# Mutating a minibinder against a Saccharomonospora anti-sigma factor antagonist

The target is an anti-sigma factor antagonist from Saccharomonospora, possibly one domain of the full protein.

Target sequence: MPELSHSDIPLHTQALDVRTQRRGQTVIVKVHGEIDLSTGGGLERELRQALAATQPPHPLVADLSEVSFIGSSGLAVLLEVSRIAEEKGTQLRVVSARRAVRRPVEAAGLQGALRLHPTLESALTDTV

Starting binder: SEEAIRRALWLFRNYAALIQDILGDGGTVEDEYVRKAIKDAIRLLKRLRGTPAREAVLEALREIAAQDPSMQEPAKIIEEALAKE

Backbone model:
């Protein structure tokens, strides 16, 4: 079967790879590479599709542990998906173990607006 | 549109905030994240060619560089890249 998750053609630009999986009832979007103006739109589409497949109150998890750079366009995507998740009765949780993600979030003053977790296990076990 | 201007300024100001944070922490324009932020800011400005949003972002760049001398070199890099369009 050539079909993967909902990412039939996971080969994107050389800068970003996005893969969706489930762990129990939780949808996890794993992201590898750089999130910038050229890749942000594709990431937003993938996260919105994953959120549509998410059954509240289960969260959507964006696993950015393999992301090497996130620019302000990527921060905008995370904030918008977080807003939509809250409207739907759930939340976006972000796994961000690397400075490449944490530093832009902190520089933008968004630590309170995004639910950052250092590990995937932390994101999966958070009850609030 | 006003929405487009507001969005472009938000994107740009957060690129600038990351650059300022790293430069204030002793980094330089050679820092990998600074280079990537500058590259993406240039990409933003190129996409805004011929729009009021581009002019708003350029005004913000110049205001930031006037207020923070460390941003003068990043501003020069960005403006030189646009001059080569």
């Amino acid at each position: 079967m050539p079909e993967l998750s909902h990412s039939d053609i996971p080969l994107h630009t050389q800068a970003l790879d996005v893969r969706t999986q489930r762990r129990g009832q939780t949808v996890i979007v794993k992201v590898h590479g750089e999130i910038d103006l050229s890749t942000g739109g594709g990431l937003e589409r993938e996260l919105r599709q994953a959120l549509a497949a998410t059954q509240p109150p289960h969260p959507l998890v964006a696993d950015l542990s393999e992301v090497s750079f996130i620019g302000s366009s990527g921060l905008a995507v995370l904030l918008e998906v977080s807003r939509i998740a809250e409207e739907k009765g759930t939340q976006l949780r972000v796994v961000s173990a690397r400075r490449a993600v944490r530093r832009p979030v902190e520089a933008a003053g968004l630590q309170g607006a995004l639910r950052l977790h250092p590990t995937l296990e932390s994101a999966l076990t958070d009850t609030v | 549109s006003e929405e487009a201007i507001r969005r472009a300024l938000w994107l740009f100001r957060n690129y600038a905030a990351l650059i300022q944070d790293i430069l204030g922490d002793g980094g330089t324009v050679e820092d990998e994240y600074v280079r990537k932020a500058i590259k993406d800011a240039i990409r933003l400005l190129k996409r805004l060619r011929g729009t009021p949003a581009r002019e708003a972002v350029l005004e913000a760049l110049r205001e930031i560089a006037a207020q923070d001398p460390s941003m003068q070199e990043p501003a020069k890099i960005i403006e030189e890249a646009l001059a080569k369009e």

Every structure and outcome here is a model's prediction, and none has been measured in the lab.

## Round 1: A17E, K36I, L44W

With A17E, K36I and L44W in the binder, predicted binding is sharply reduced. Originally, A17 rests on target A107, K36 packs against target F69 and forms a salt bridge with target E34, and L44 touches target L37. Isoleucine cannot keep that salt bridge, and the other mutations add charge or bulk at nonpolar contacts. The variant has no reliable bound structure to show which matters most, and the starting binder remains the working design.

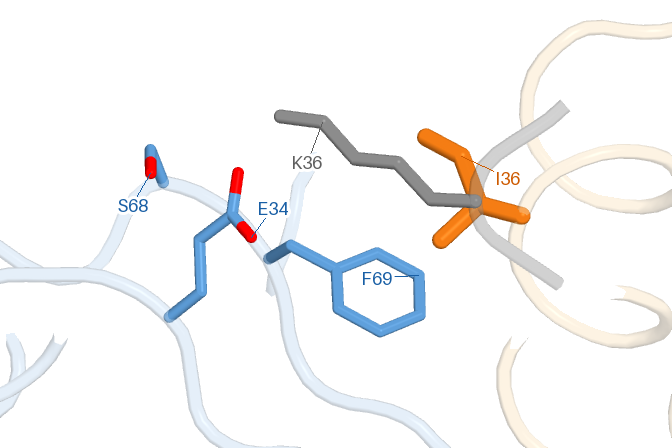
K36I near target E34, S68 and F69, with the old side chain in gray, the new one in orange and target residues in blue. In every panel, a dashed line is a polar contact in that particular model; some don't hold up in repeat predictions, and the text doesn't count them.

## Round 2: R43E

R43E leaves predicted binding essentially unchanged. On the binder's second helix, R43 forms a salt bridge with target D36 and lies against target L37 and S38. Glutamate keeps only the L37 contact, while binder W10 picks up target L110. Reversing the charge costs so little that this salt bridge seems dispensable. The mutation is not kept.

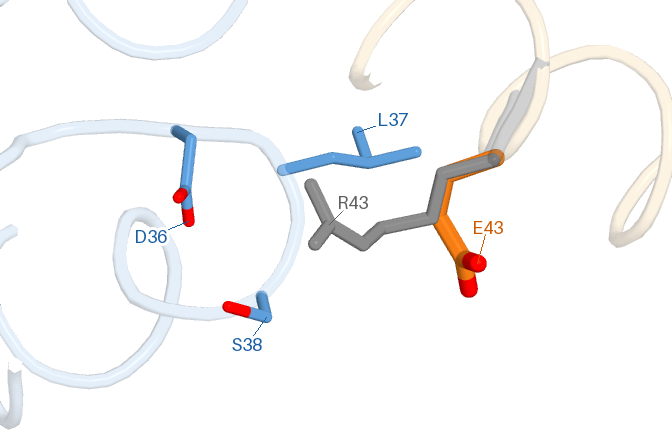
R43E beside target D36, L37 and S38.

## Round 3: A37M, R43D, L44H

Combining A37M, R43D and L44H gives a poorer predicted binder. Methionine reaches target F69 and G71, where alanine only grazed F69. However, binder D43 loses the salt bridge, and both it and H44 have only a faint hold on target L37. Shorter or more polar side chains may cover that leucine less well, though no mutation can be singled out. All three are dropped.

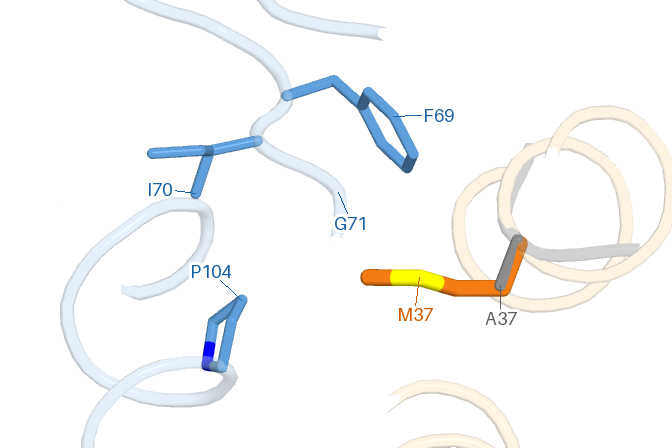
A37M with target F69, I70, G71 and P104.

## Round 4: A17W, K36S, R43Y

A17W, K36S and R43Y are predicted to diminish binding greatly. No convincing complex emerges, so explanations are tentative. Tryptophan may be too large where alanine met target A107, and serine and tyrosine lack the positive charges that paired with target E34 and D36. As in round 1, positions 17 and 36 change together, so their effects cannot be separated. The working design stays put.

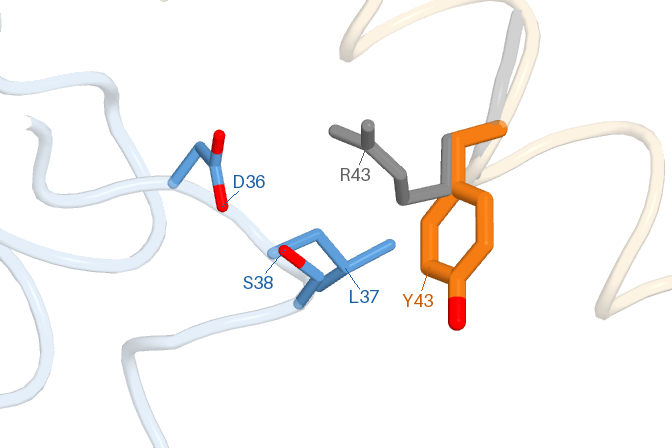
R43Y laid onto the earlier design's pose, near target D36, L37 and S38.

## Round 5: P74V

P74V improves predicted binding. Position 74 sits in the binder's fourth helix, and neither residue makes lasting contact with the target. Binder W10 gains target L110, but it did so in round 2 without benefit, so the contacts do not explain the result. One possibility is that replacing proline, which lacks a backbone NH for hydrogen bonding, steadies the helix. P74V joins the working design.

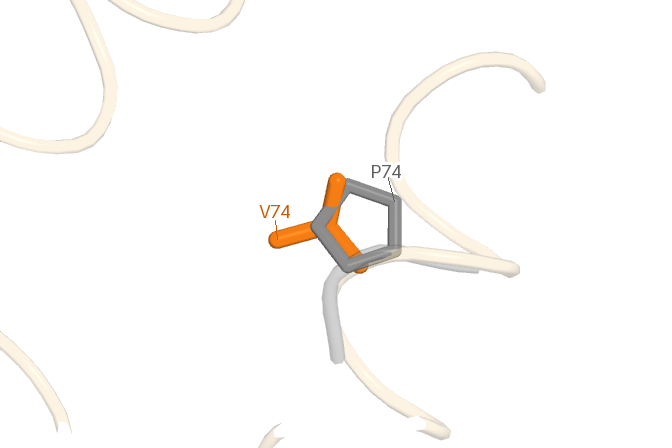
P74V, with no target residue close enough to be drawn.

## Round 6: L11T, Y15T, L18F

The modelled interaction gets weaker with L11T, Y15T and L18F, all in the binder's first helix. T11 still contacts target S72 but loses S73. T15 hydrogen bonds to S72 but gives up tyrosine's packing on target G71 and S72. F18 meets target R103 and P104, just as leucine did. The small threonines may leave this patch underfilled, although phenylalanine could share the blame. None is carried forward.

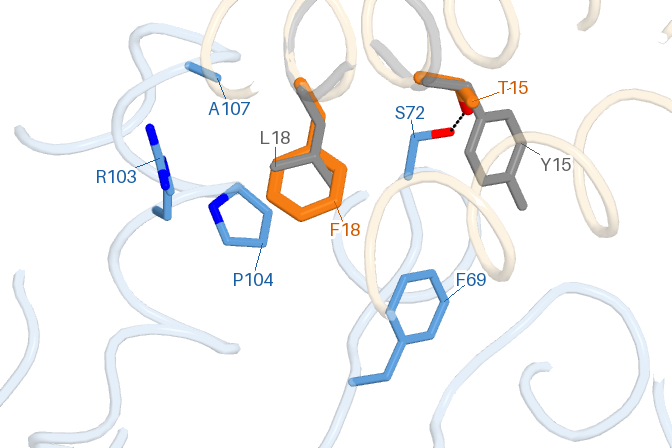
L18F and Y15T near target F69, S72, R103, P104 and A107, with the old binder laid onto the new pose.

## Round 7: Y15L, D21S, Y33E

Y15L, D21S and Y33E together make a better predicted binder. L15 keeps the packing on target G71 and S72, though not tyrosine's backbone hydrogen bond to S72. S21 retains a backbone hydrogen bond with target R103, and trades aspartate's salt bridge for another hydrogen bond and close packing with that arginine.

On the second helix, Y33 lay on target A100, whereas E33 lies on target F69, which binder A37 now also packs against. Binder W10 lets go of target L110. Shedding two bulky rings may let the helices settle more closely, but the credit belongs to the set. All three enter the working design.

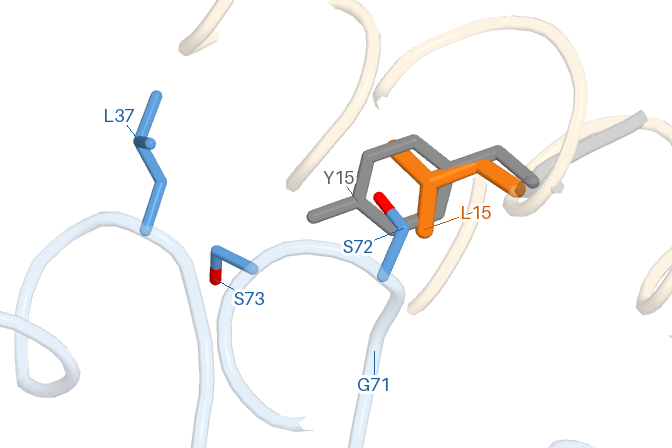
Y15L among target L37, G71, S72 and S73.

## Round 8: A16S, I22V, R43K

Predicted binding holds steady with A16S, I22V and R43K. Position 16 has no regular partner on the target, and V22 touches target R103 as isoleucine did. K43 preserves the salt bridge to target D36 and hydrogen bonds to target S38 in place of arginine's packing. Binder E33 also switches from target F69 to a salt bridge with R103. These conservative swaps seem tolerated, but are not adopted.

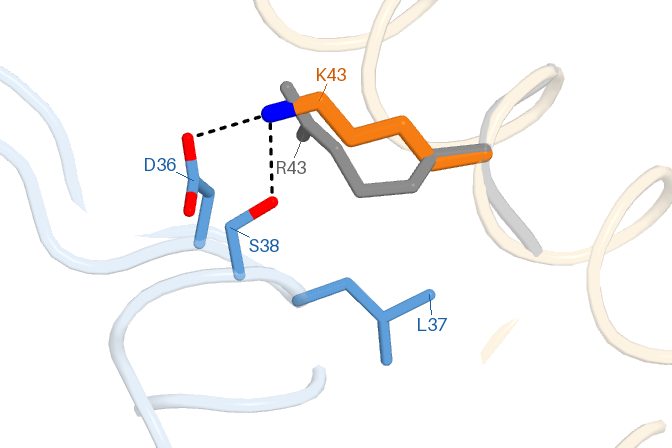
R43K next to target D36, L37 and S38.

## Round 9: R43E

Tried on the updated working design, R43E again makes no real difference to predicted binding. Glutamate loses target D36 and S38 but still reaches target L37. The nonpolar stem of a long side chain may be more useful here than the charge at its tip. R43 stays.

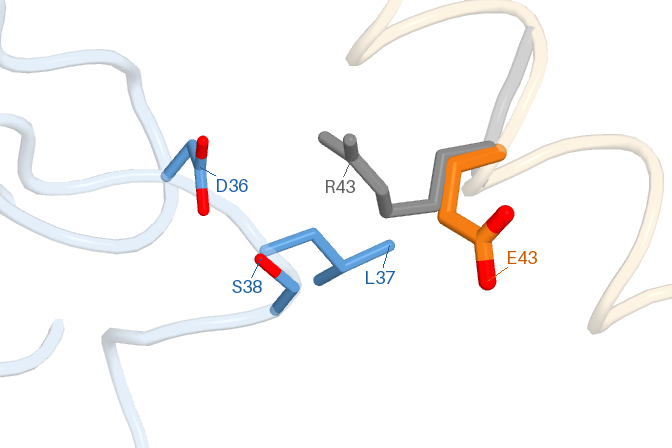
R43E alongside target D36, L37 and S38.

## Round 10: R47Q, R49K, A53E

R47Q, R49K and A53E leave the modelled interaction about as strong as before. Glutamine packs against target L37 as arginine did, suggesting that position 47 needs no positive charge. Positions 49, in a loop, and 53, in the third helix, make no consistent target contact before or after. The working design is retained.

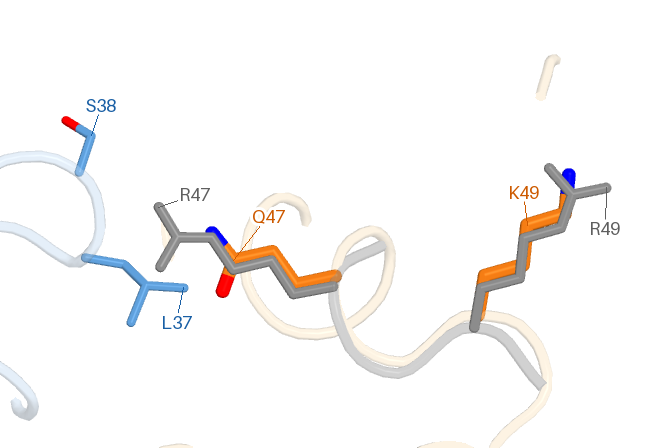
R47Q and R49K, shown with target L37 and S38.

## Round 11: R35L

With R35L, predicted binding is unchanged. Although position 35 neighbors K36 on the binder's second helix, neither arginine nor leucine engages the target steadily. That probably explains why trading a charge for a hydrophobic side chain matters so little. It is not kept.

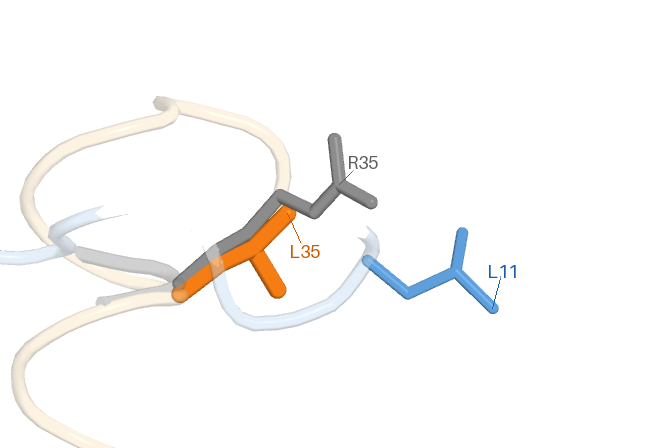
R35L, shown with the target's L11.

## Round 12: L11Q, K36E, R43E

Predicted binding is far weaker with L11Q, K36E and R43E, and the model finds no dependable placement for the binder. Glutamine puts a polar group where leucine covered target S72 and S73, and E36 would face target E34 with a like charge. Since R43E was neutral alone, suspicion falls on the other two, or on the accumulated negative charge near target E34 and D36. The set is discarded.

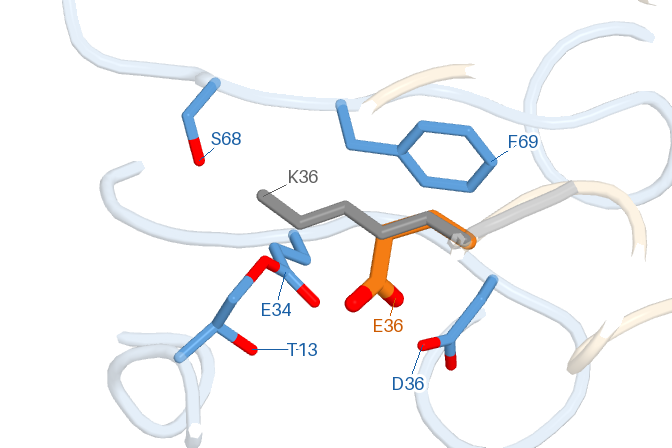
K36E laid onto the earlier design's pose, near target T13, E34, D36, S68 and F69.

## Round 13: N14W

N14W is predicted to diminish binding. Asparagine touches only target A108, while tryptophan spreads across target S72, L75, A76, L79, A108 and L110. Meanwhile, binder W10 loses S72, L75 and L79. The two tryptophans appear to compete for one hydrophobic patch, so the new contacts come at the expense of established ones. N14 stays.

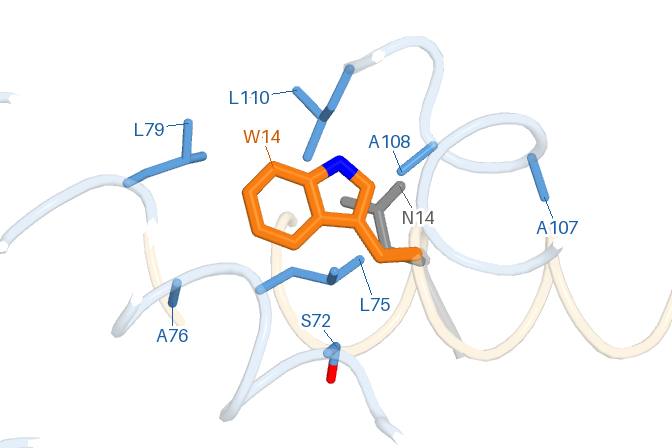
N14W against target S72, L75, A76, L79, A107, A108 and L110.

## Round 14: E33K, K36A, D40E

E33K, K36A and D40E yield a much poorer predicted binder, with no trustworthy bound structure. In the working design, E33 and K36 both touch target F69, and alanine cannot replace lysine's salt bridge to target E34. Binder D40 sits near the like-charged target D36, but also hydrogen bonds to the backbone of target L37. Glutamate would keep the repulsion and might overshoot that bond. None is kept.

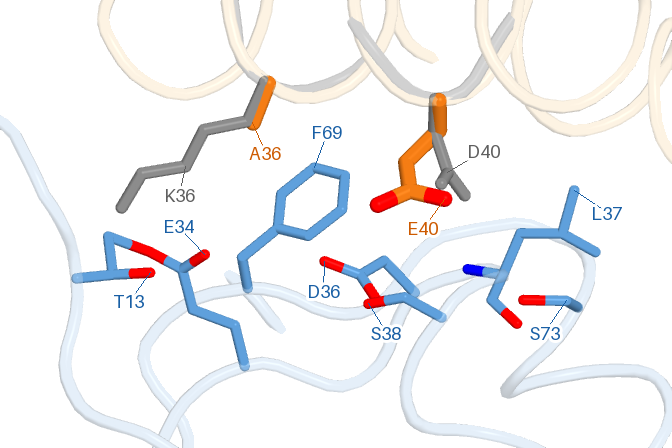
D40E and K36A laid onto the earlier design's pose, near target T13, E34, D36, L37, S38, F69 and S73.

## Round 15: W10I, R35I, D40N

The modelled interaction gets much weaker with W10I, R35I and D40N, and the binder's position becomes uncertain. Isoleucine probably cannot match tryptophan's coverage of target S72, L75, A76 and L79. Asparagine removes the like charge beside target D36, but might alter the hydrogen bond to target L37. Position 35 tolerated leucine, making it a less likely culprit. The working design stands.

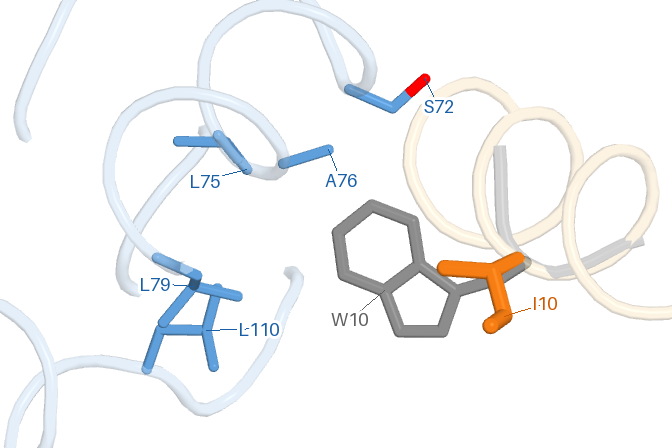
W10I laid onto the earlier design's pose, by target S72, L75, A76, L79 and L110.

## Round 16: L11Y, E32D, E33I

L11Y, E32D and E33I have little net effect on predicted binding. Y11 keeps the backbone hydrogen bond with target S72, and its packing shifts from S72 and S73 to target L37 and S73. I33 adds target R99 and A100 to its F69 contact, binder D31 pairs with R99, and position 32 remains uninvolved. However, binder W10, L15 and S21 lose packing on target L75, S72 and R103, respectively. Gains and losses may cancel, and the mutations are left behind.

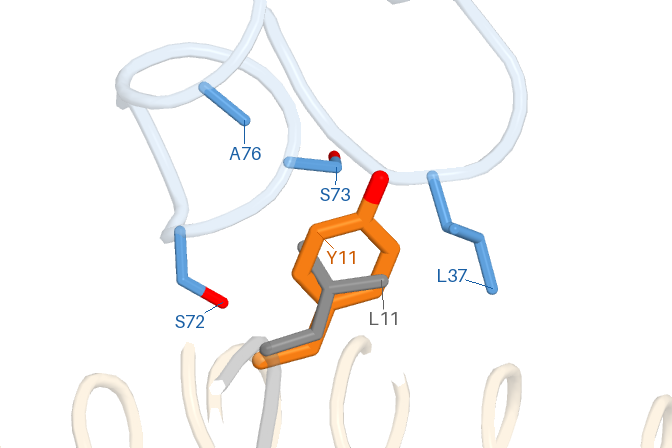
L11Y with target L37, S72, S73 and A76.

## Round 17: D25E, K36Y, D40G

D25E, K36Y and D40G reduce predicted binding severely, leaving no credible complex. Binder D25 forms salt bridges with target R99 and R103, which glutamate could in principle keep. Tyrosine removes the charge facing target E34, and glycine removes the side chain lying on target D36 and L37 while possibly loosening the helix. Those two are the likelier causes, and all three are dropped.

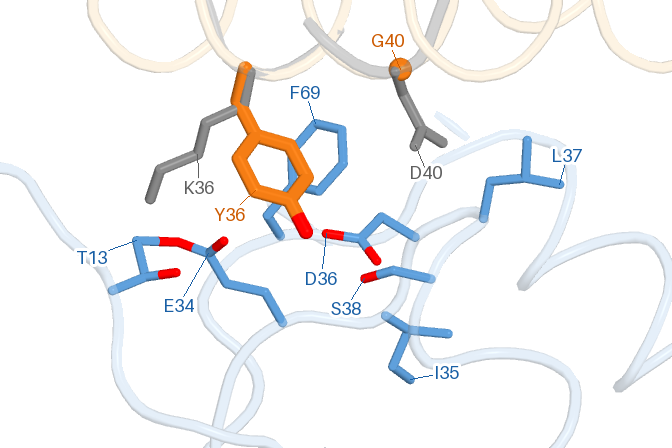
K36Y and D40G laid onto the earlier design's pose, near target T13, E34, I35, D36, L37, S38 and F69.

## Round 18: E2D, S21T, I22V

Predicted binding stays level with E2D, S21T and I22V. Position 2 makes no lasting target contact. T21 and V22 both pack on target R103, but serine's hydrogen bonds to it disappear. As in round 8, binder E33 leaves target F69 for a salt bridge with R103, which may compensate. The working design does not change.

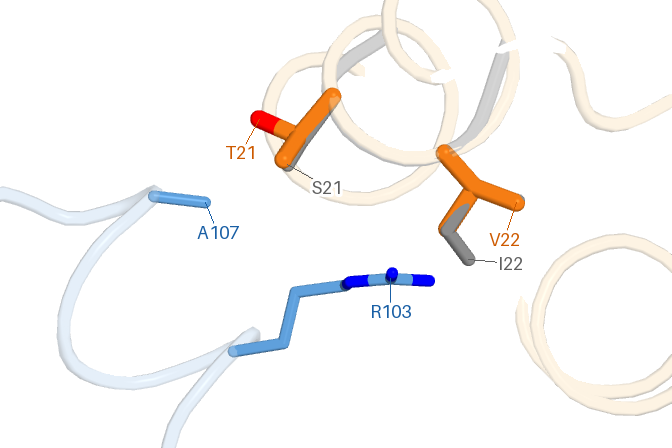
S21T and I22V beside target R103 and A107.

## Round 19: A37Y

Predicted binding is weaker with A37Y. Tyrosine packs on target F69 just as alanine did, but the first helix's contacts shift. Binder L18 takes over target A107 from A17, and S21 loses its hydrogen bonds to target R103. The large ring may nudge the binder out of position, a reading consistent with methionine's presence in the poorer variant of round 3. A37 stays.

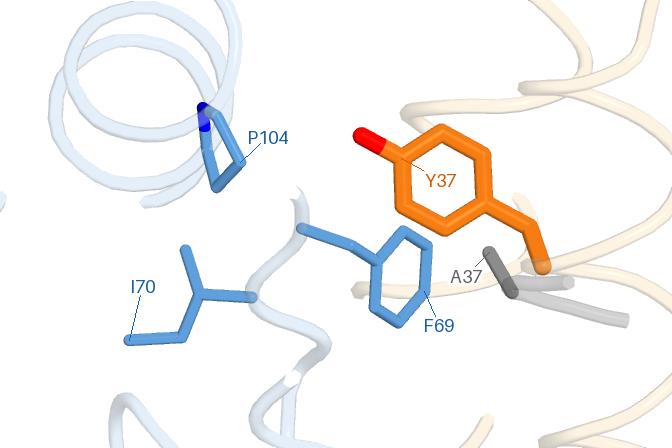
A37Y near target F69, I70 and P104.

## The final design

The best design carries P74V from round 5 and Y15L, D21S and Y33E from round 7. Its modelled interface is confident, and it is a far better predicted binder than the start.

Final sequence: SEEAIRRALWLFRNLAALIQSILGDGGTVEDEEVRKAIKDAIRLLKRLRGTPAREAVLEALREIAAQDPSMQEVAKIIEEALAKE

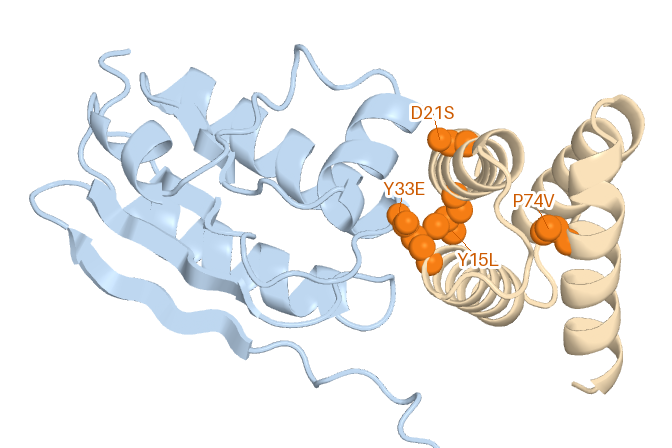
The final complex, with the target in pale blue, the binder in pale orange and side chains that differ from the start as orange spheres.

## What this target wants

On the binder's first helix, the predictions favor one large aromatic, W10, over target L75, A76 and L79, with a modest neighbor at 14. Leucines at 11, 15 and 18 cover target G71 to S73 and P104, and a small A17 meets target A107. Around target R99 and R103, the favored design offers a small polar residue at 21, an aliphatic one at 22 and an acid at 25.

On the second helix, they favor lysine at 36 facing target E34, E33 and a small A37 against target F69, and D40 and L44 against target L37. Every variant replacing K36 or D40 is a far poorer predicted binder, though neither is ever changed alone. Positions 43 and 47 tolerate other long side chains that reach target L37. Away from the interface, valine is preferred to proline at 74.

The predictions argue against bulky rings at 14 and 37 and, less directly, against shrinking W10 or placing threonines at 11 and 15. Extra contacts seem to offer little here when they displace existing ones.